Replacements in a minibinder against a LuxR-type domain protein

The target is an HTH luxR-type domain-containing protein from Odoribacteraceae.

Target sequence: MPDELILFEKMQQGDTSALEYFFREYTDVLYYRAFGFVKDSSVSEDIVQEVFIRFWQLRKNLKITDSVVGYLCKAVDHRCQNYLEHLKVKHHYEESQRWEIMEEEVSEDEEELNIMRERLNVFVDSLPEKCREIFILACIEGLKYKEVGERLDVSVNTVKTQLKSAYSKLRAEFNEKDLEIIALLIFLGYM

Starting binder: PTKKERKIAEVRERLMHALRILFLIENPGVDPDEVTQEQINRNAAKHPEYLEREIQKVREEPQ

This is the structural model for those sequences.
């Protein structure tokens, strides 16, 4: 393990073999750590995936001086806590000020994602029921339009029409930078 | 393909899905069935460098 900081430096320069090494070495440890928090196999896998995607994306700006696994574990912990607090936020909407104080331990990038996640959830909840169901399946879960139509017993043309409506409402409520962050949330499988 | 290679491919596929959604949101006159990879990539290039780098990784890396 003494060469992990050197390997991390290679990853910062774009070496995907270095990312593959960290993925191979630490996926199981990170999975069981996440599972200890969230008690859900699928969510745990998604959190570990998010951690590695974010690790790669931010690699050039990360400063890891002592422990790569320590950084990854902290990243897992933060995402698990955000997941659990997201489940609670609908109960504790009036306590948003308290959540801002607690988030001083989160990087500014993660704070921006958390704020947008909450806005996106409010938007999704505001959609008419059929539109919401179609948006979740097609955009969040990534099902093909035919599969969405089969599951909801509607035509592919209905799926397309409802998605057009959802996209129009997204354009009306979110600016270009917000839409980029929404795409990132979809990519991360947050919702 | 190894378990890791399947995971990397899944990540790339999720990225392309997200970028397709971004394109469809920003281009309301386009038929979803007629969207090309080139259109998705061009639209993504209008956004911050980080997204552009993720697109390049999907296109270029043998695994």
């Amino acid at each position: 393990m003494p060469d992990e900081l050197i390997l991390f430096e290679k990853m910062q320069q774009g070496d995907t073999s270095a990312l593959e090494y960290f993925f191979r070495e630490y996926t199981d440890v990170l999975y069981y750590r996440a599972f200890g928090f969230v008690k859900d196999s699928s969510v745990s896998e998604d959190i570990v995936q998010e951690v590695f995607i974010r690790f790669w994306q931010l690699r050039k700006n990360l400063k890891i001086t002592d422990s790569v696994v320590g950084y990854l574990c902290k990243a897992v912990d933060h995402r698990c806590q955000n997941y659990l607090e997201h489940l609670k936020v609908k109960h504790h909407y009036e306590e948003s000020q308290r959540w801002e104080i607690m988030e001083e331990e989160v990087s500014e990038d993660e704070e921006e994602l958390n704020i947008m996640r909450e806005r996106l959830n409010v938007f999704v909840d505001s959609l008419p029921e059929k539109c919401r169901e179609i948006f979740i399946l097609a955009c969040i879960e990534g099902l093909k339009y035919k599969e969405v139509g089969e599951r909801l017993d509607v035509s592919v043309n209905t799926v397309k029409t409802q998605l057009k409506s959802a996209y129009s409402k997204l354009r009306a409520e979110f600016n270009e930078k917000d839409l980029e962050i929404i795409a990132l949330l979809i990519f991360l499988g947050y919702m | 393909p190894t378990k890791k290679e399947r995971k990397i491919a899944e990540v790339r596929e999720r990225l392309m899905h997200a970028l397709r959604i971004l394109f469809l949101i920003e281009n309301p006159g386009v038929d979803p069935d007629e969207v090309t990879q080139e259109q998705i990539n061009r639209n993504a290039a209008k956004h911050p460098e980080y997204l552009e780098r993720e697109i390049q990784k999907v296109r270029e890396e043998p695994q």

All structures and outcomes here are computed predictions, not laboratory measurements.

The first trial changes the binder's R to K at position 20 and E to Q at 26. R20 grazes target Y145, and E26 sits near the like-charged target E176. Is predicted binding better, worse or the same? About the same, so the starting design stays. K20 has no lasting contact, and Q26 hydrogen-bonds to E176, but the apparent relief of repulsion brings no net gain.

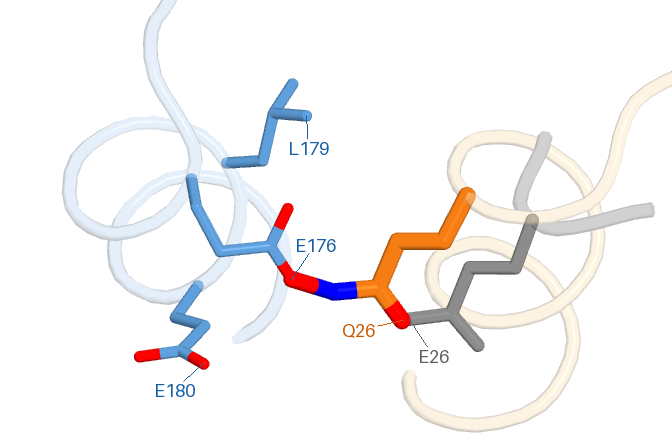
E to Q at 26 near target E176, L179 and E180, with the old side chain gray, the new orange and target residues blue. Dashes in these pictures mark polar contacts in a single prediction; the description keeps to bonds found in a majority of the models.

Is the target predicted to be bound less tightly after R to E at position 53, a second-helix residue with no lasting target contact? No, about equally tightly in the prediction. E53 also stays clear, which may explain why reversing the charge matters little.

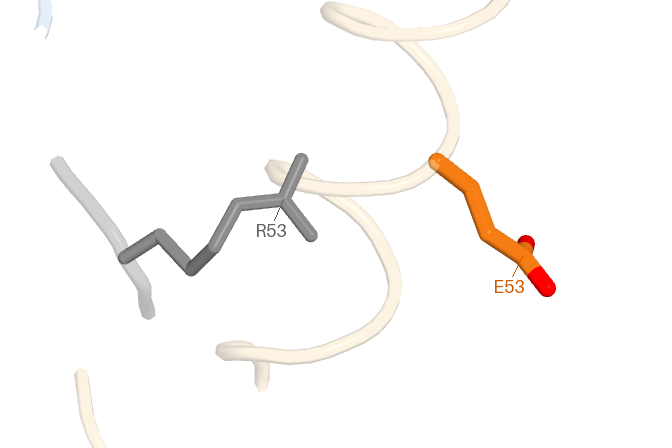
R to E at 53, with no target residue close enough to draw.

What do I to L at position 25 and Y to D at 50 do to the complex? I25 rests against target Y167, L170 and L179, and Y50 against target Q57. Predicted binding weakens. L25 keeps those partners, while D50 has none and binder A18 loses target I186. Either replacement could be responsible.

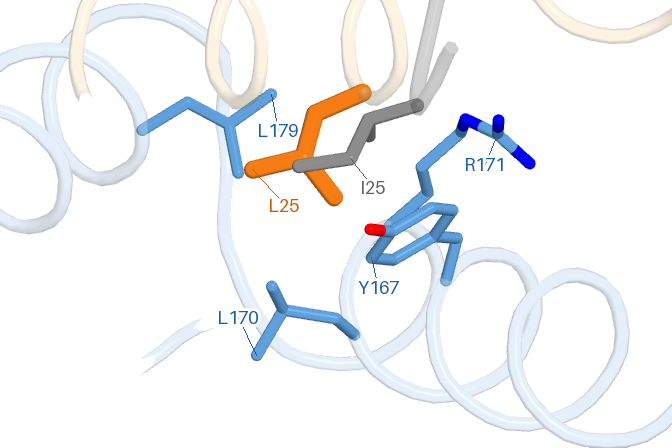
I to L at 25 among target Y167, L170, R171 and L179.

Do L to K at position 24 and I to W at 25, both replacing residues against target Y167, raise predicted affinity? No, predicted affinity falls sharply, and the binder cannot be placed reliably. Added charge or bulk may disrupt this hydrophobic patch, but their effects cannot be separated.

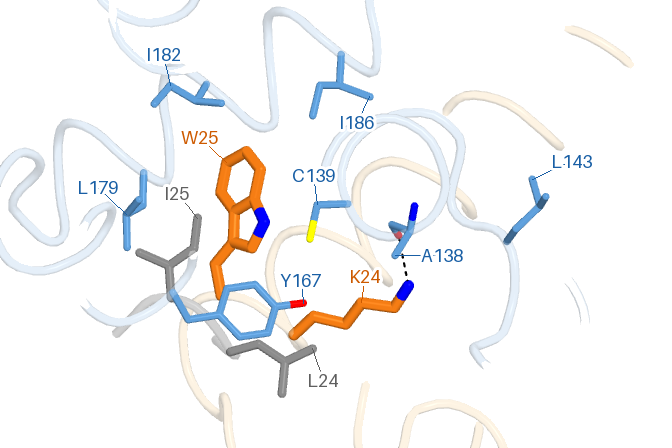
I to W at 25 and L to K at 24, with target residues including C139, Y167, L179 and I186.

True or false: P to E at position 48, where proline brushes target E180, is predicted to favor binding. False; predicted binding is about unchanged. E48 makes no lasting contact, and the lost touch seems dispensable.

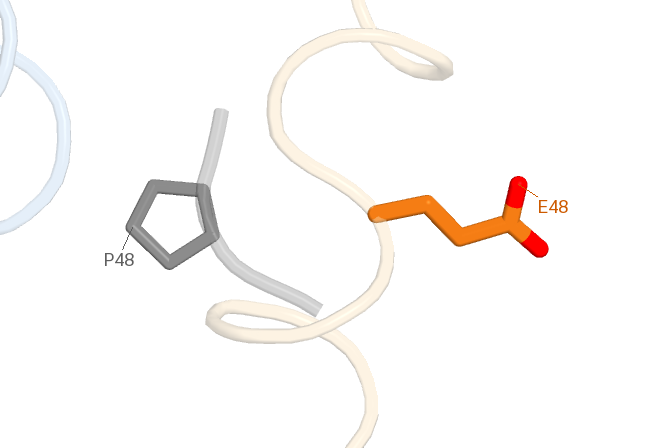
P to E at 48, with no target residue close enough to draw.

How does modelled binding fare with A to V at position 18, where alanine nestles against target I186 and F187? It is predicted to suffer. V18 also reaches target A183, but binder I21 loses I186 and binder L22 loses A183. The branched side chain probably props the first helix away from the surface.

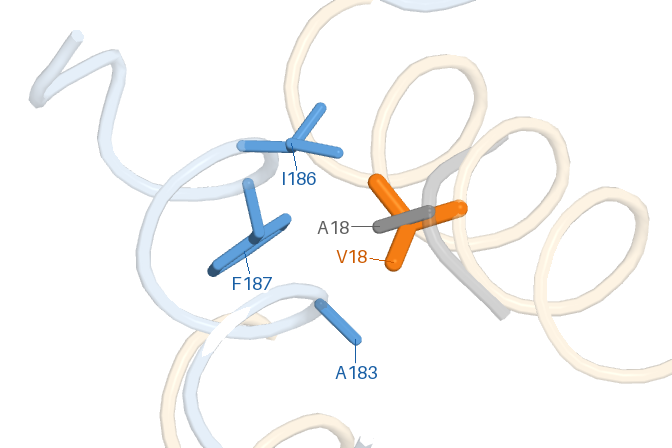
A to V at 18 beside target A183, I186 and F187.

The next trial repeats R to K at position 20 and E to Q at 26, adding H to Y at 47, where histidine touches target E176 and E180. Is predicted binding better, worse or the same? Better, and all three replacements enter the best design so far. Y47 lies against E180 and hydrogen-bonds to its backbone, while Q26 again bonds to E176. Since the other two together were neutral, tyrosine likely makes the difference, perhaps through the reach of its hydroxyl.

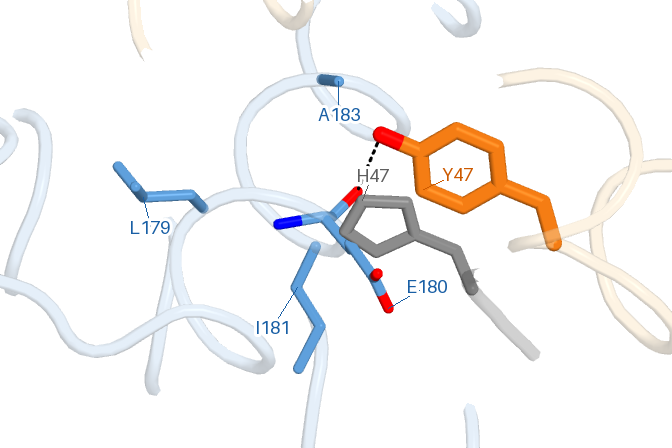
H to Y at 47 near target L179, E180, I181 and A183.

Is the target expected to be bound less tightly after K to Y at position 3 and E to F at 49, where neither old residue has a lasting contact? No, more tightly in the prediction, and both are carried forward. Y3 stays clear, and F49 only skims target V106 and D109. Removing an acid near D109 might help, but these faint contacts explain little, and neither replacement is tested alone.

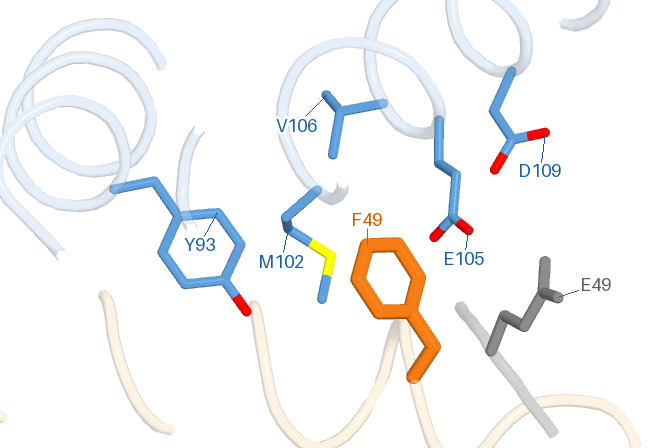
E to F at 49 near target M102, E105, V106 and D109.

What does K to H at position 57, where lysine grazes target Y190, do to the complex? It greatly weakens predicted binding. H57 has no lasting contact, and the binder docks differently. Losing so light a touch does not explain the drop.

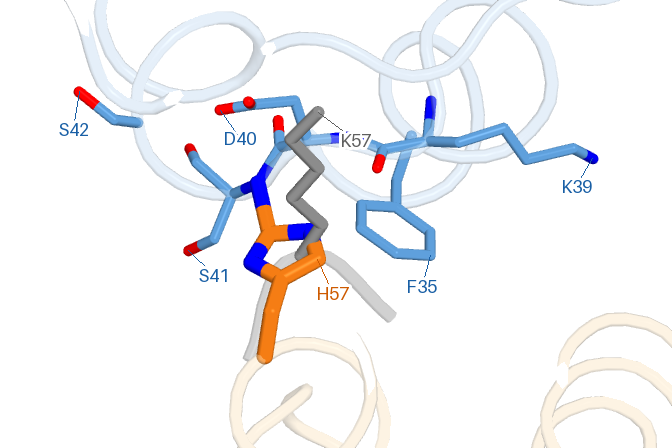
K to H at 57 near target F35, K39, D40, S41 and S42.

Is L to I at position 51, where leucine brushes target F187, predicted to be a gain-of-affinity replacement? No, it reduces predicted affinity, even though I51 meets F187 more fully. Isoleucine branches close to the backbone and may fit the binder's helix less well.

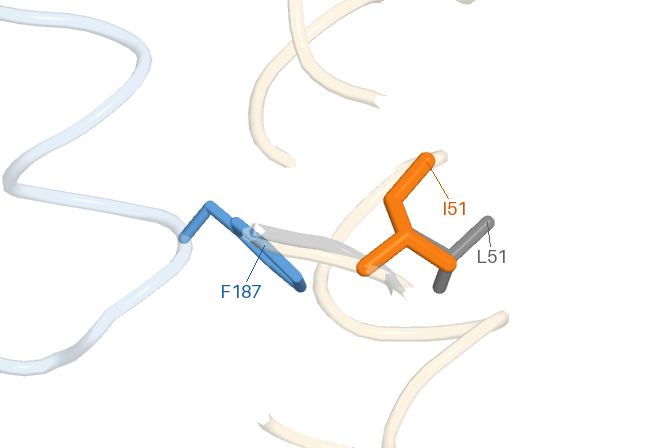
L to I at 51 beside target F187.

True or false: Y to L at position 47, E to M at 54 and E to N at 61 are together predicted to favor binding. Y47 bonds to the backbone of target E180 and touches L184, E54 lies against target F187 and L188, and E61 has no lasting contact. False; predicted binding is far worse. L47 loses its partners, M54 moves to target F23 and Q49, and N61 skims target W56. Binder K46 also loses its salt bridge to E180. The second helix appears to lose its anchoring, though no single replacement can be blamed.

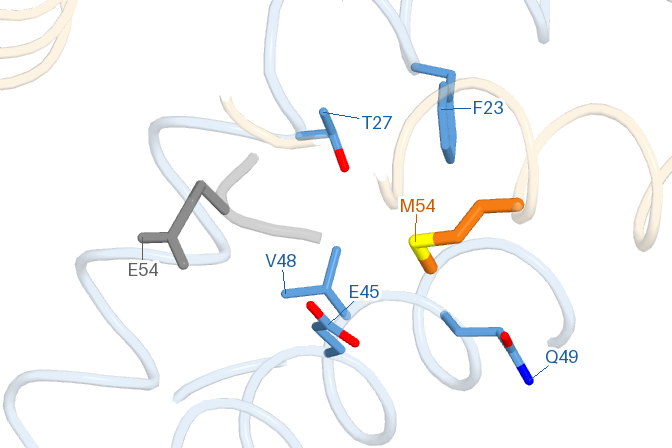
E to M at 54 near target F23, T27, E45, V48 and Q49.

How does computed binding fare with L to F at position 51, beside target F187, and E to R at 60, which has no lasting contact? It is predicted to be impaired. F51 only grazes F187, R60 stays clear, and binder Y50 loses target L188. Leucine may suit position 51 best, although R60 could contribute to this loss.

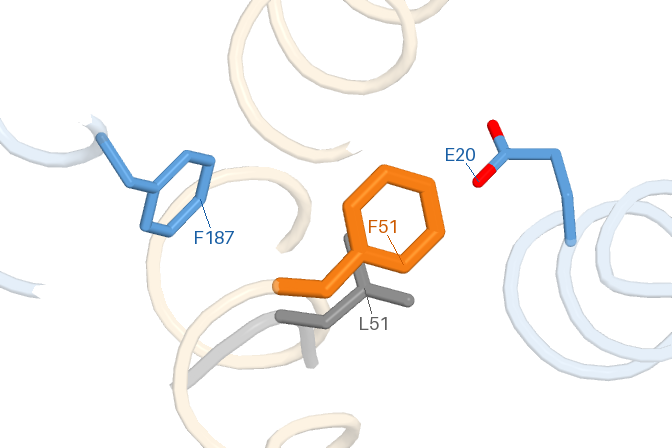
L to F at 51 near target E20 and F187.

Is predicted binding better, worse or the same with P to A at position 32, E to W at 60 and P to L at 62? Of the old residues, only P32 holds a target contact, with Y145. Far worse. A32 still meets Y145, and W60 and L62 find no lasting partner, yet the binder sits differently. Losing proline's stiffness may matter, but the contacts leave the cause open.

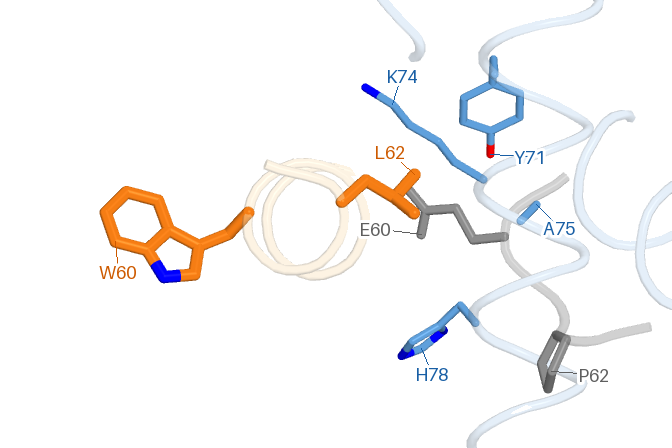
E to W at 60 and P to L at 62, with target Y71, K74, A75 and H78.

Is the target predicted to be bound less tightly after P to L at position 32 and Y to L at 50? P32 touches target Y145, while Y50 now hydrogen-bonds to target D109 and rests against L184 and L188. Yes, far less tightly in the prediction. L32 adds target K160, L163, K164 and Y167, but neighboring binder D31 loses its salt bridge to K160, and L50 keeps only L184. Both a disturbed loop and the missing tyrosine could contribute.

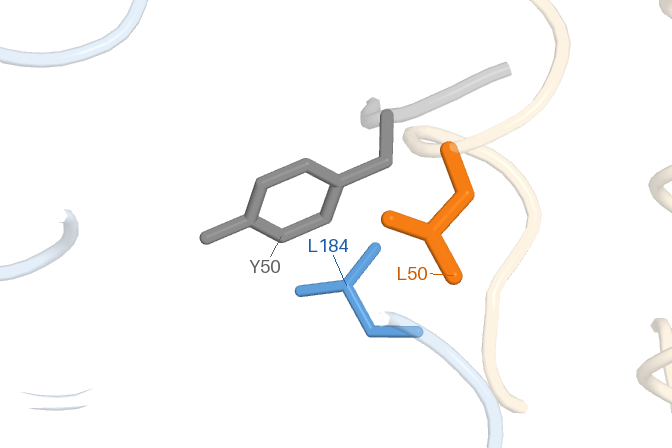
Y to L at 50 beside target L184.

What does Y to D at position 50 do alone, replacing that same tyrosine against target D109, L184 and L188? It greatly weakens predicted binding. D50 holds no lasting contact, and the binder takes another orientation. A short acid seems ill suited to two leucines and another acid. This suggests that position 50 contributed to both earlier losses involving it.

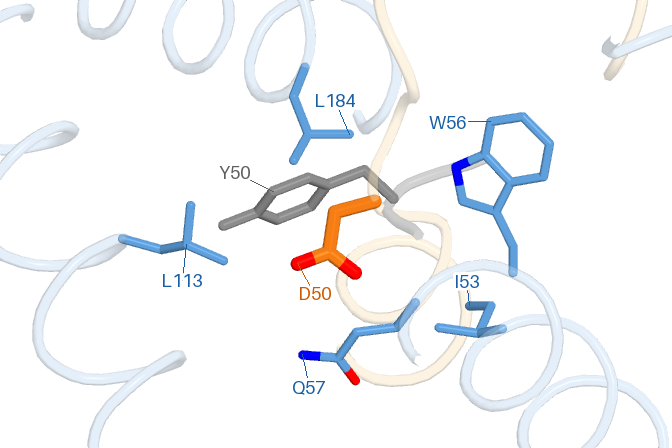
Y to D at 50 near target I53, W56, Q57, L113 and L184.

Is P to D at position 48, where proline now has no lasting contact, expected to be a gain-of-affinity replacement? Yes, predicted affinity improves greatly, and it is kept. D48 also stays clear of the target, while binder Y47 gains target A183 and Y50 loses L188. The effect may be indirect, through the seating of the second helix. Glutamate here was neutral in the starting design, so neither negative charge nor proline removal alone seems to account for it.

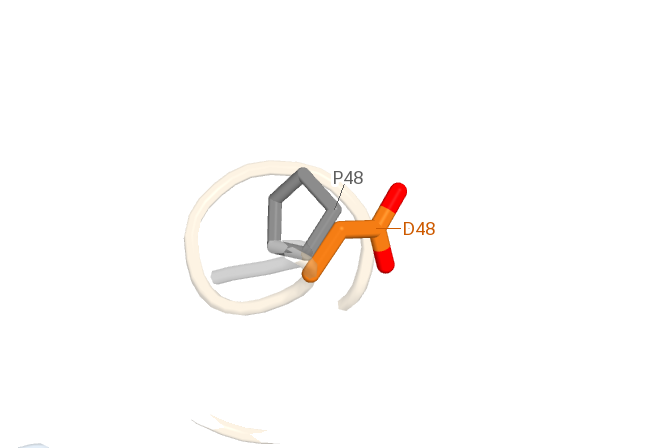
P to D at 48, with no target residue close enough to draw.

This last variant is the overall best, with a confidently modelled interface and far better predicted binding than the start. It carries Y3, K20, Q26, Y47, D48 and F49.

Final binder: PTYKERKIAEVRERLMHALKILFLIQNPGVDPDEVTQEQINRNAAKYDFYLEREIQKVREEPQ

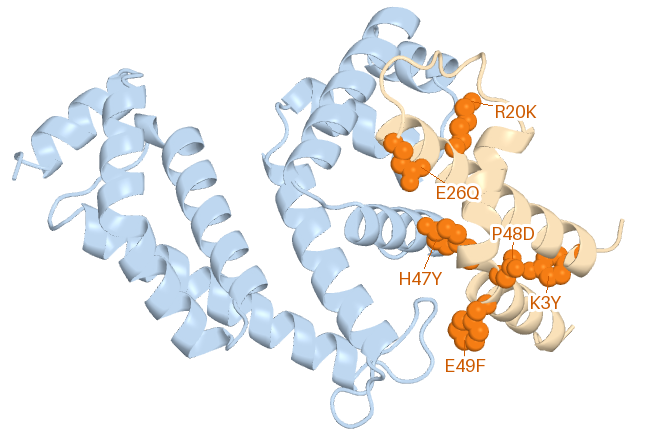
The final complex, with the target pale blue, the binder pale orange and changed side chains as orange spheres.

What does this target want from a binder? The predictions favor a hydrophobic first-helix face: binder V11, L15 and a small A18 against target F187, with I21, L22, L24 and I25 covering the patch around target Y167, L179 and I186. Polar contacts border it. Binder R14 and H17 bond to the target's backbone, Q26 bonds to target E176, and the acids D31 and D33 pair with target K160, though none is tested alone.

On the second helix, the predictions favor tyrosine at 47 against target E180, A183 and L184, tyrosine at 50 against L184, and aspartate at 48. Binder K46 pairs with target E180, and E54 lies against F187 and L188. Binder L51 and K57 are worth keeping despite their light contacts. The predictions disfavor valine at 18, an acid at 50, and charge at 24 combined with bulk at 25, and they counsel caution with the loop proline at 32. Extra contacts at one position are no assurance of better predicted binding.